# Swapping residues in a minibinder for a cytochrome c oxidase subunit

The target was a cytochrome c oxidase subunit from Laurasiatheria.

Target sequence: MLDVDSQKPPKGKWSTPPFDPRFPNQNQTRNCYQNFLDYHRCVKRMNRRGKSTQPCEYYFRVFHSLCPMSWVRRWTEQIQNGTFAGKI

Starting binder: DLEDYSNEELREILIELLRRAIEKYEGINEEYVRIFKFMLKHFKKEDYEKEDYIFFIRPILPPLQ

Predicted starting complex, target first:
């Protein structure tokens, strides 16, 4: 089950996410995808450990600013259906 | 290499990186500053596994050299 706060669009103005040294060359598609993965991995890990998922909000805000909503919708549906190709 | 650090060293590294990120983005992107402050609070109060610290460090590690 997704975090209720994570299901809402980010509030406020998101101009540019912080620099991510894993993607120094502005490959925003890979940056978007990695942050989507990292969000879901973060939520799964924190839930398994009984920890707050609030630190995961960083990844949520980044991928919502970088990823087209149609990609987010499709990938989220794939995770729910068990067909998502990425390892989470 | 991050795996060579102890759990406590990784915790302190993450805390320091978060402080630097807050300073860097203050006045520039206040939503990220808010998020980093929440993360800082959590990592100061609770103990995490080594792999969790590494997971959060990698995307915010500044470029070296």
């Amino acid at each position: 089950m997704l975090d209720v706060d994570s299901q809402k669009p980010p509030k406020g103005k998101w101009s540019t996410p912080p620099f991510d040294p894993r993607f120094p060359n502005q490959n925003q598609t890979r940056n978007c995808y990695q942050n989507f993965l990292d969000y879901h991995r973060c939520v799964k890990r924190m839930n398994r450990r009984g920890k707050s998922t609030q630190p995961c909000e960083y990844y949520f805000r980044v991928f919502h600013s970088l990823c087209p909503m149609s990609w987010v919708r499709r990938w989220t549906e794939q995770i729910q259906n068990g067909t998502f190709a990425g390892k989470i | 290499d991050l795996e060579d650090y102890s759990n406590e060293e990784l915790r302190e590294i993450l805390i320091e990186l978060l402080r630097r990120a807050i300073e860097k983005y203050e006045g520039i992107n206040e939503e990220y500053v808010r998020i980093f402050k929440f993360m800082l609070k959590h990592f100061k109060k609770e103990d995490y596994e080594k792999e969790d610290y590494i997971f959060f460090i990698r995307p915010i590690l500044p470029p070296l050299q």

All structures and binding outcomes here were computed predictions, not measurements.

## F36M + E51I + F56R

In the binder, Phe36 on helix 2 touched the target's Pro18 and Tyr58. On helix 3, Glu51 formed salt bridges with target Arg45 and Arg49, and Phe56 rested against target Cys42, Pro55 and Tyr59. Swapping all three was predicted to impair binding severely. No reliable pose emerged, but losing an acid and putting arginine in a hydrophobic site were plausible costs.

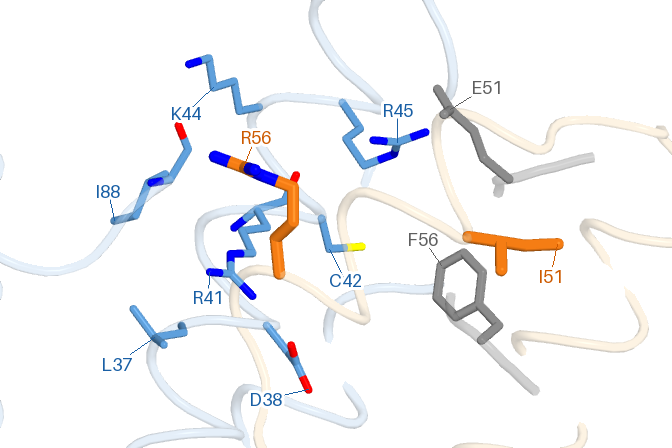
F56R and E51I overlaid on the earlier pose near target Asp38, Cys42 and Arg45, with old side chains gray, new ones orange and target residues blue. These views use one predicted model apiece and draw its polar contacts as dashes; only those that persist from model to model count as bonds in the text.

## Y32Q + Y48R + E51K + F55Y

The binder's Tyr32 lay against target Trp14, Pro17, Pro18, Tyr58 and Val62. Its Tyr48 met target Met46 and Lys51, Glu51 paired with the arginines, and Phe55 covered target Asp38, Arg41, Cys42 and Tyr59. This mutant was predicted to impair binding greatly. Its placement was uncertain, though the added positive charges may have repelled the target's basic patch.

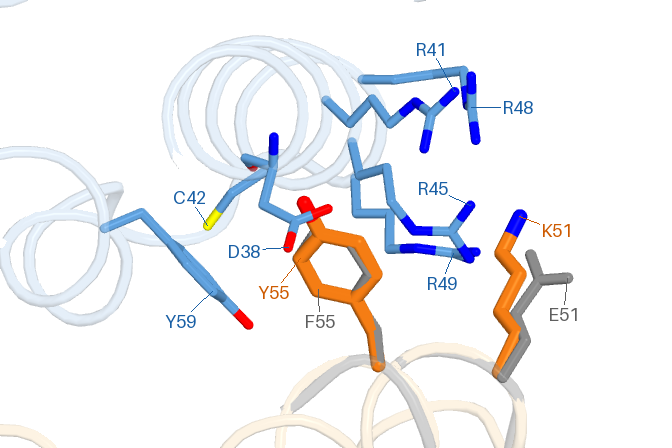
F55Y and E51K overlaid on the earlier pose near target Arg45, Arg49 and Tyr59.

## Y48V + E49S + F55Y + P59L

In a binder loop, Tyr48 touched target Met46 and Lys51, and Glu49 paired with target Arg49. On helix 3, Phe55 and Pro59 both met target Tyr59. The swaps were predicted to impair binding sharply, leaving the starting design as the current lead. There was no dependable pose to explain why.

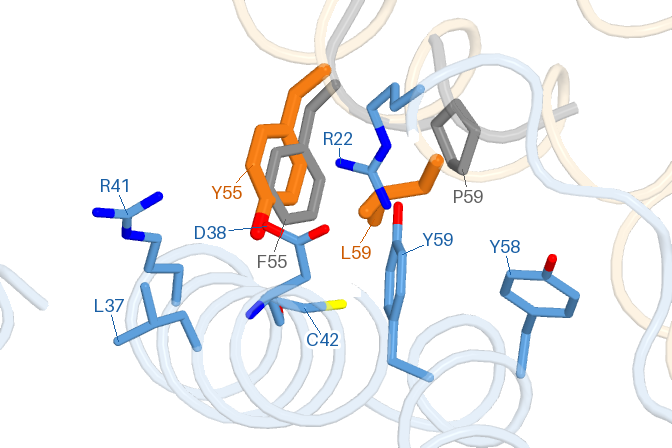
F55Y and P59L overlaid on the earlier pose near target Cys42, Tyr58 and Tyr59.

## Y32F

This swap removed the hydroxyl from binder Tyr32, on helix 2 beside target Pro18, Tyr58 and Val62. It was predicted to improve binding and became the current lead. Phe32 kept most of those surroundings, trading target Trp14 for Arg61. The largely nonpolar site probably had little use for a hydroxyl.

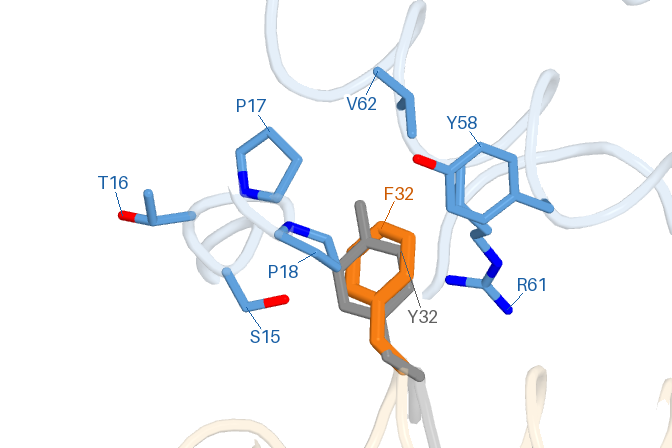
Y32F among target Pro17, Pro18, Tyr58, Arg61 and Val62.

## F32M + H42I

The binder's Phe32 occupied that same site, while His42, farther along helix 2, touched target Pro55. Together the swaps were predicted to impair binding heavily. With no trustworthy pose, the cause could not be assigned to either.

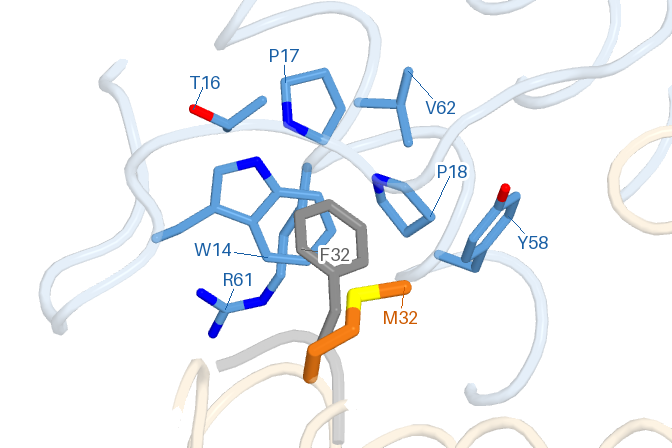
F32M near target Pro18, Tyr58 and Arg61.

## F38S + D47G + F55M

Binder Phe38 leaned on target Gln54, the backbone of loop residue Asp47 hydrogen-bonded to target Lys51, and Phe55 touched target Asp38, Cys42 and Tyr59. Predicted to improve binding, this mutant became the current lead.

Ser38 only grazed target Gln54, Gly47 kept the backbone bond, and Met55 lay against target Cys42, Arg45 and Tyr59. Binder Met39 also reached target Tyr58. Less bulky side chains may have let the helices settle, though no swap was tested alone.

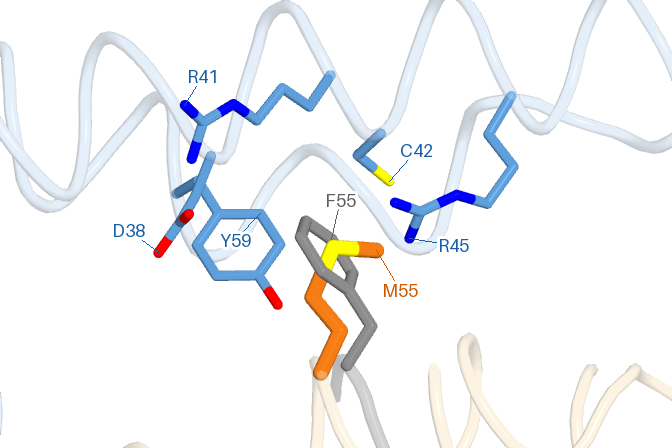
F55M beside target Cys42, Arg45 and Tyr59.

## F32D + E51L + P62G

The binder's Phe32 sat in its nonpolar site, Glu51 paired with target Arg45 and Arg49, and Pro62 had no lasting partner. The combination was predicted to impair binding severely. Asp32 gained a salt bridge to target Arg61 but lost the ring's other contacts, and Leu51 touched target Arg45 without pairing charges. The new salt bridges, including those from binder Glu49, apparently could not compensate.

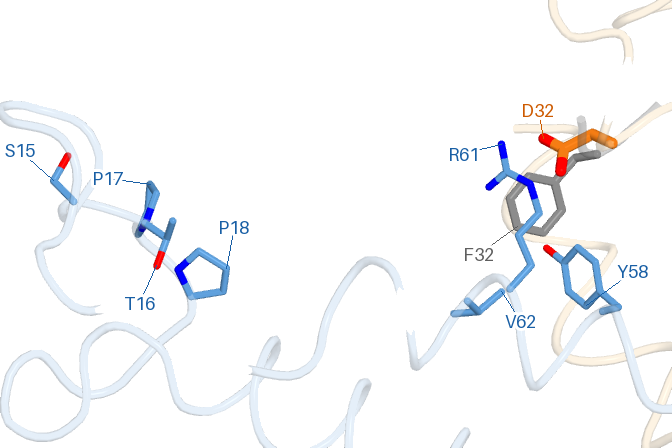
F32D near target Pro18, Tyr58 and Arg61.

## Y48E + E49Q + D52F + P59R

Binder Tyr48 touched target Met46 and Lys51, Glu49 and Asp52 engaged the nearby target arginines, and Pro59 met target Arg22 and Tyr58. These swaps were predicted to impair binding by a wide margin.

New contacts did form: Glu48 paired with target Arg49, Gln49 and Phe52 met target Arg45, and Arg59 paired with target Asp20. However, Arg59 also approached the positive target Arg22, and binder Phe32 left target Tyr58, which may have outweighed the gains.

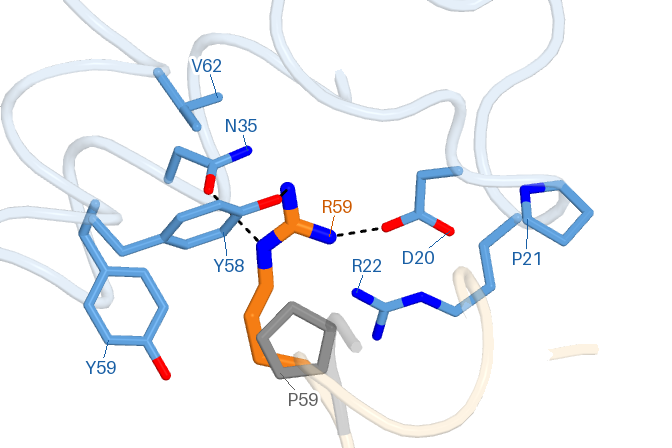
P59R among target Asp20, Arg22, Asn35 and Tyr58.

## I35L + E46M + F56Y

On the binder, Ile35 touched target Glu57, Tyr58 and Arg61, loop residue Glu46 paired with target Lys51, and Phe56 met target Cys42, Pro55 and Tyr59. The mutant was predicted to impair binding greatly and could not be placed reliably. Methionine cannot form a salt bridge, which was one possible cost.

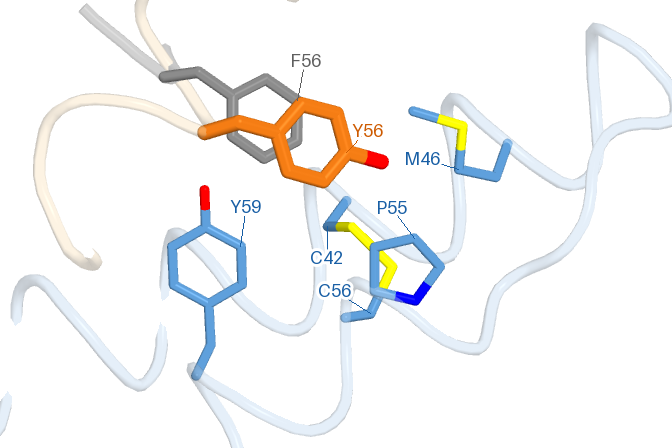
F56Y near target Cys42, Pro55 and Tyr59.

## P59L

Binder Pro59, on helix 3, rested against target Arg22 and Tyr58. Leucine here was predicted to impair binding. It touched target Tyr58 and Tyr59, but binder Tyr25, Phe36 and Met39 each lost a contact. The larger side chain may have nudged the other helices out of position.

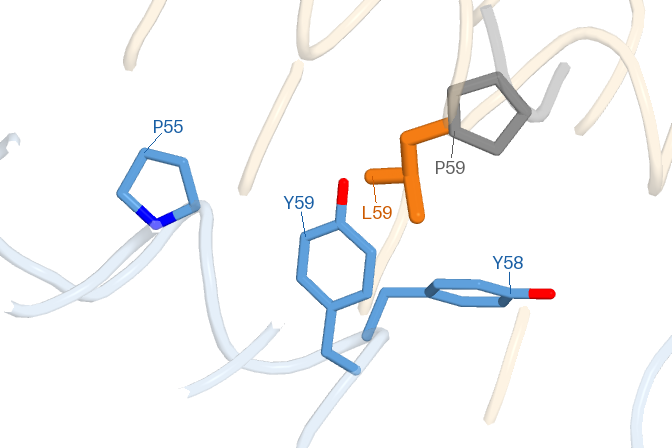
P59L near target Pro55, Tyr58 and Tyr59, with the old binder overlaid on the new pose.

## D1S + N29D + E31V + P63D

The binder's Asp1 had no steady partner, and loop residue Asn29 hydrogen-bonded to target Ser15 and Thr16. Its Glu31 engaged target Ser15 and Arg61, and Pro63 touched target Phe19. The set was predicted to improve binding and was carried forward as the current lead.

Asp29 took over the salt bridge to target Arg61, Val31 lay against that arginine, and Asp63 touched target Pro18. Arginine has a charged tip and a nonpolar stem, so an acid beside a hydrophobic residue may have suited it.

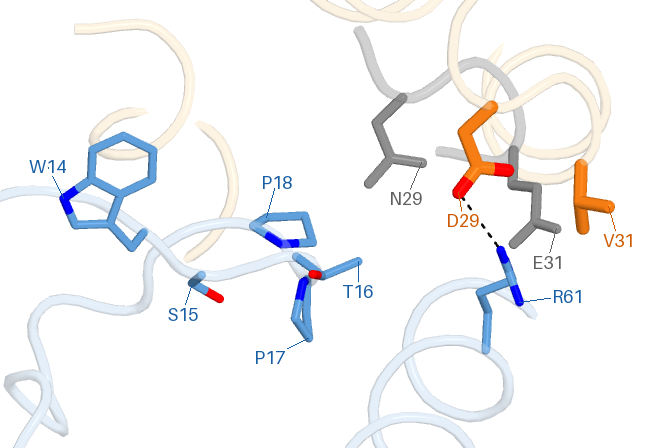
N29D and E31V near target Ser15, Thr16 and Arg61.

## S38Y + F43R + D52E + Q65D

Binder Ser38 now hydrogen-bonded to target Gln54, Phe43 touched target Pro55, and Asp52 paired with target Arg45 and Arg49. The terminal Gln65 had no regular contact. Swapping them was predicted to impair binding sharply. No convincing pose resulted, so crowding at binder position 38 and lost hydrophobic contact at 43 remained guesses.

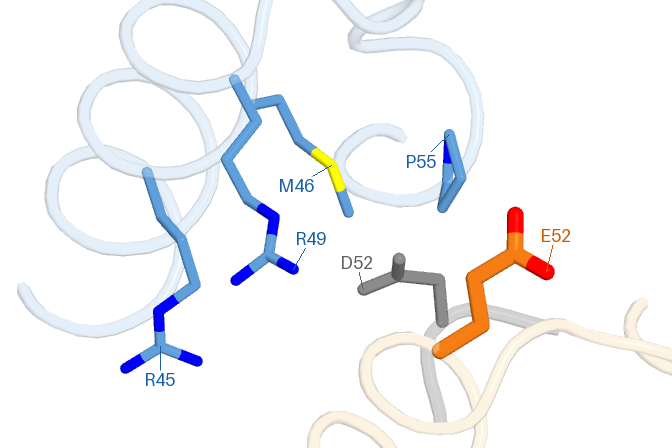
D52E near target Arg45, Met46 and Arg49.

## I35L + E46D + R58E

The binder's Ile35 contacted target Gln54, Glu57, Tyr58 and Arg61, Glu46 paired with target Lys51, and Arg58 brushed target Pro21. This mutant was predicted to impair binding. Leu35 kept only target Glu57 and Tyr58, the shorter Asp46 hardly reached the lysine, and Glu58 found no partner. Binder Asp29 also lost its salt bridge, so weaker charge pairing was a likely contributor.

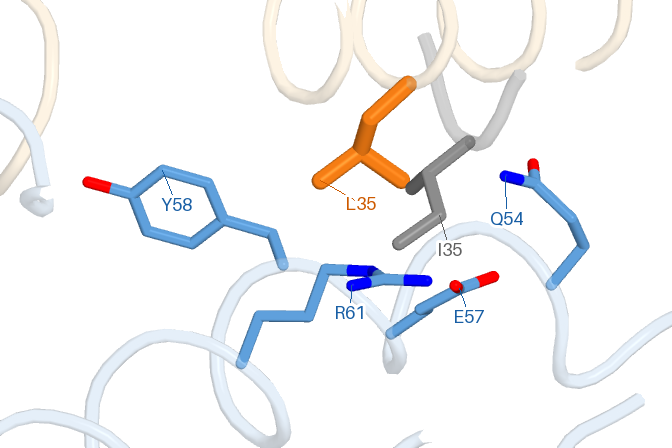
I35L beside target Gln54, Glu57, Tyr58 and Arg61.

## E49K + M55L

Binder Glu49 lay against target Arg49, and Met55 touched target Asp38 and Tyr59. The pair of swaps was predicted to impair binding heavily. The pose was unresolved, although a lysine beside the target arginine could have been repelled.

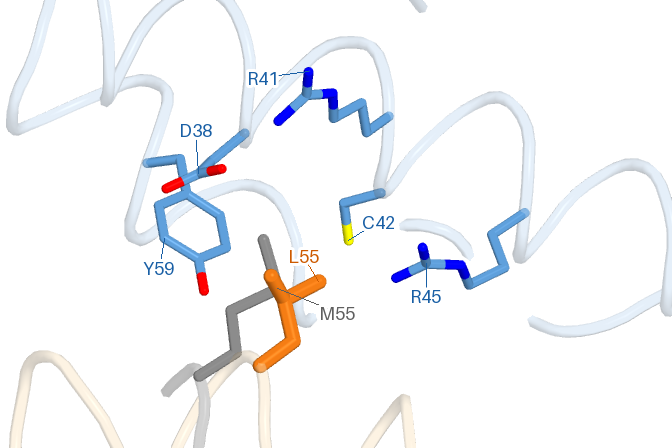
M55L near target Asp38, Cys42 and Tyr59.

## E46N + D63N

Two binder acids became neutral amides: Glu46, which paired with target Lys51, and Asp63, which touched target Pro18. This was predicted to impair binding greatly. Asn63 added contact with target Phe19, including a hydrogen bond to its backbone, but Asn46 held nothing steadily. The missing salt bridge seemed the likelier cause.

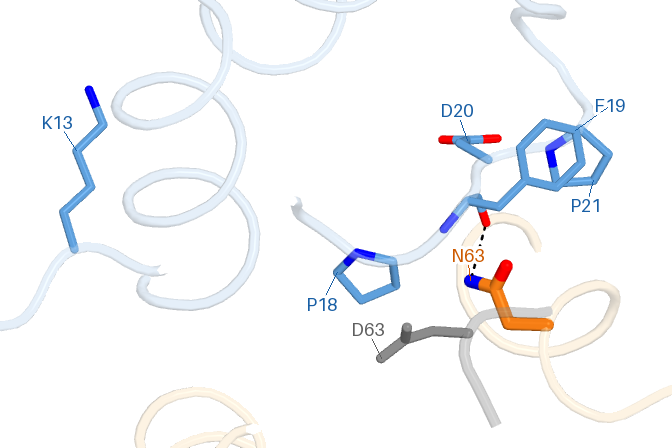
D63N beside target Pro18 and Phe19.

## N7A + F32M

Binder Asn7, on helix 1, had no consistent target contact, while Phe32 touched target Pro18, Tyr58, Arg61 and Val62. Binding was predicted to stay about the same, and the current lead was kept. Met32 retained all those partners except Val62, suggesting that a flexible hydrophobic chain could stand in for the ring in this background.

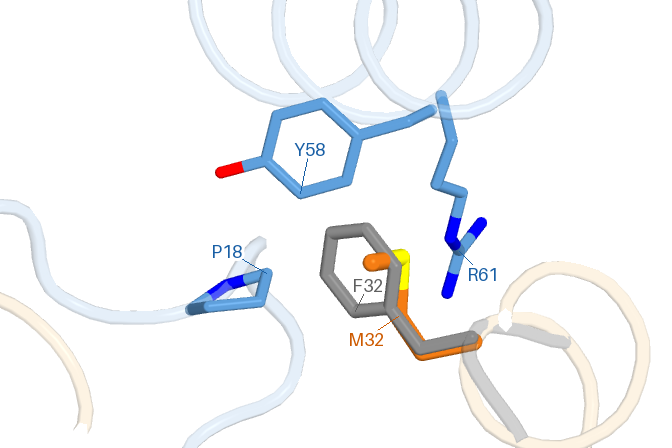
F32M near target Pro18, Tyr58 and Arg61, with the old binder overlaid on the new pose.

## H42V

The binder's His42 rested on target Gln54 and Pro55. Valine left predicted binding essentially unchanged and was not adopted. It still touched target Pro55, so the histidine ring probably contributed little more.

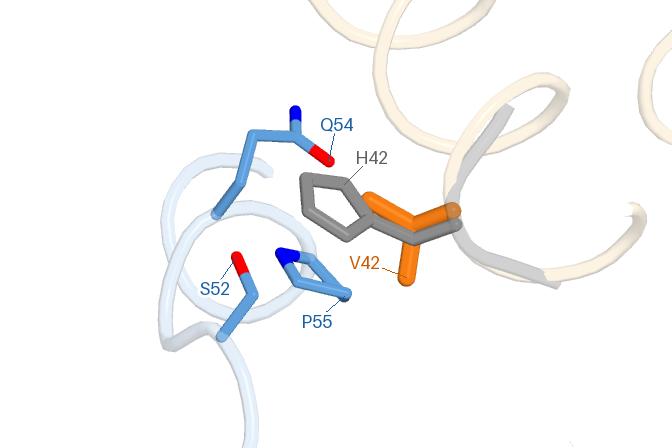
H42V near target Ser52, Gln54 and Pro55.

## D29E + F56Y

Binder Asp29 paired with target Arg61, and Phe56 sat against target Pro55, Tyr58 and Tyr59. These chemically modest swaps were predicted to impair binding severely. Glu29 gave up the salt bridge for a hydrogen bond to the backbone of target Thr16. Tyr56 bonded to the backbone of target Pro55, but it and binder Pro59 and Ile60 all lost target Tyr58. The new bonds were apparently a poor trade.

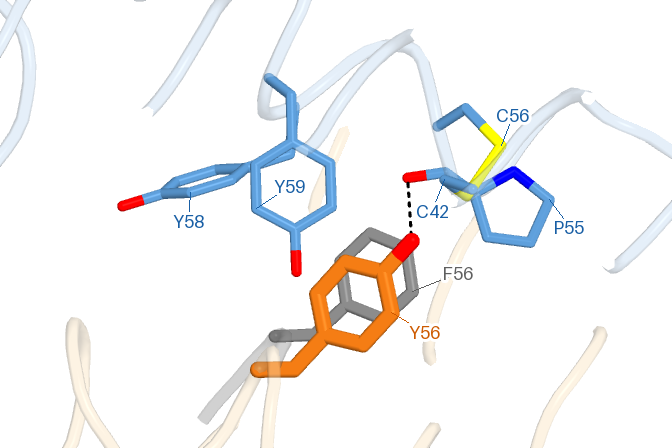
F56Y among target Pro55, Tyr58 and Tyr59.

## L17T + F32M

Binder Leu17, on helix 1, made no steady target contact, and Phe32 touched target Pro18, Tyr58, Arg61 and Val62. The mutant was predicted to improve binding and became the current lead. Thr17 gained no partner and Met32 kept only target Tyr58 and Arg61, so the contacts did not explain the gain. F32M had been neutral alongside N7A, hinting at an indirect effect from helix 1.

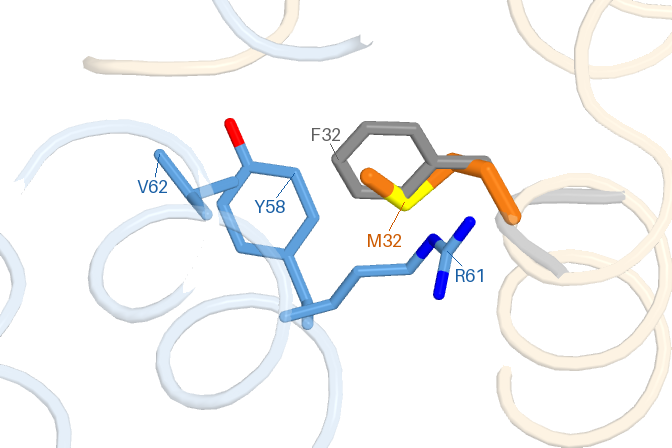
F32M near target Tyr58, Arg61 and Val62, with the old binder overlaid on the new pose.

## What the predictions favored

The best design carried D1S + L17T + N29D + E31V + Y32M + F38S + D47G + F55M + P63D. It was predicted to bind far better than the start, with a confidently modelled interface.

Final binder: SLEDYSNEELREILIETLRRAIEKYEGIDEVMVRIFKSMLKHFKKEGYEKEDYIMFIRPILPDLQ

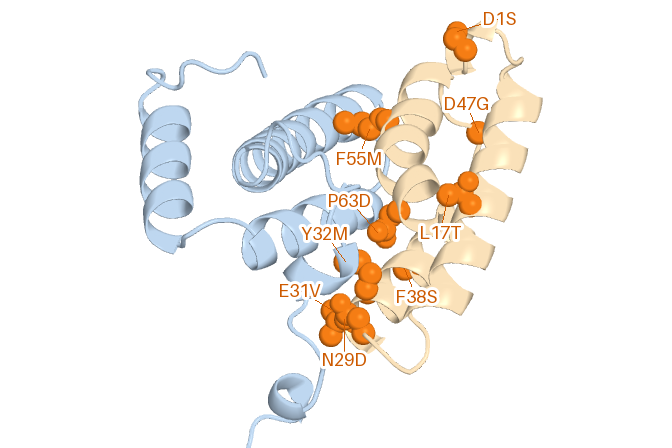
The final complex, with the target pale blue, the binder pale orange and side chains that differ from the start as orange spheres.

The predictions favored a hydrophobic face over target Pro55, Tyr58 and Tyr59, built from binder Met32, Ile35, Phe36, Met39, Phe43, Met55, Phe56, Pro59 and Ile60. In single swaps, phenylalanine beat tyrosine at binder position 32, proline beat leucine at 59, and valine matched histidine at 42. Methionine at 32 fared differently depending on its company.

Around that face, they favored acids opposite the target's positive charges: binder Asp29 at target Arg61, binder Glu46 at target Lys51, and binder Glu51 and Asp52 at the target's Arg45 and Arg49 patch. A small polar residue at binder position 38 suited target Gln54.

The binder changes to avoid, judging only from combined swaps, were replacing the acids at 46, 51 or 52, adding positive charge at 48, 49 or 51, putting glutamine or aspartate at 32, and using tyrosine at 55 or 56. Extra hydrogen bonds did not rescue predicted binding when existing salt bridges or hydrophobic contacts were lost.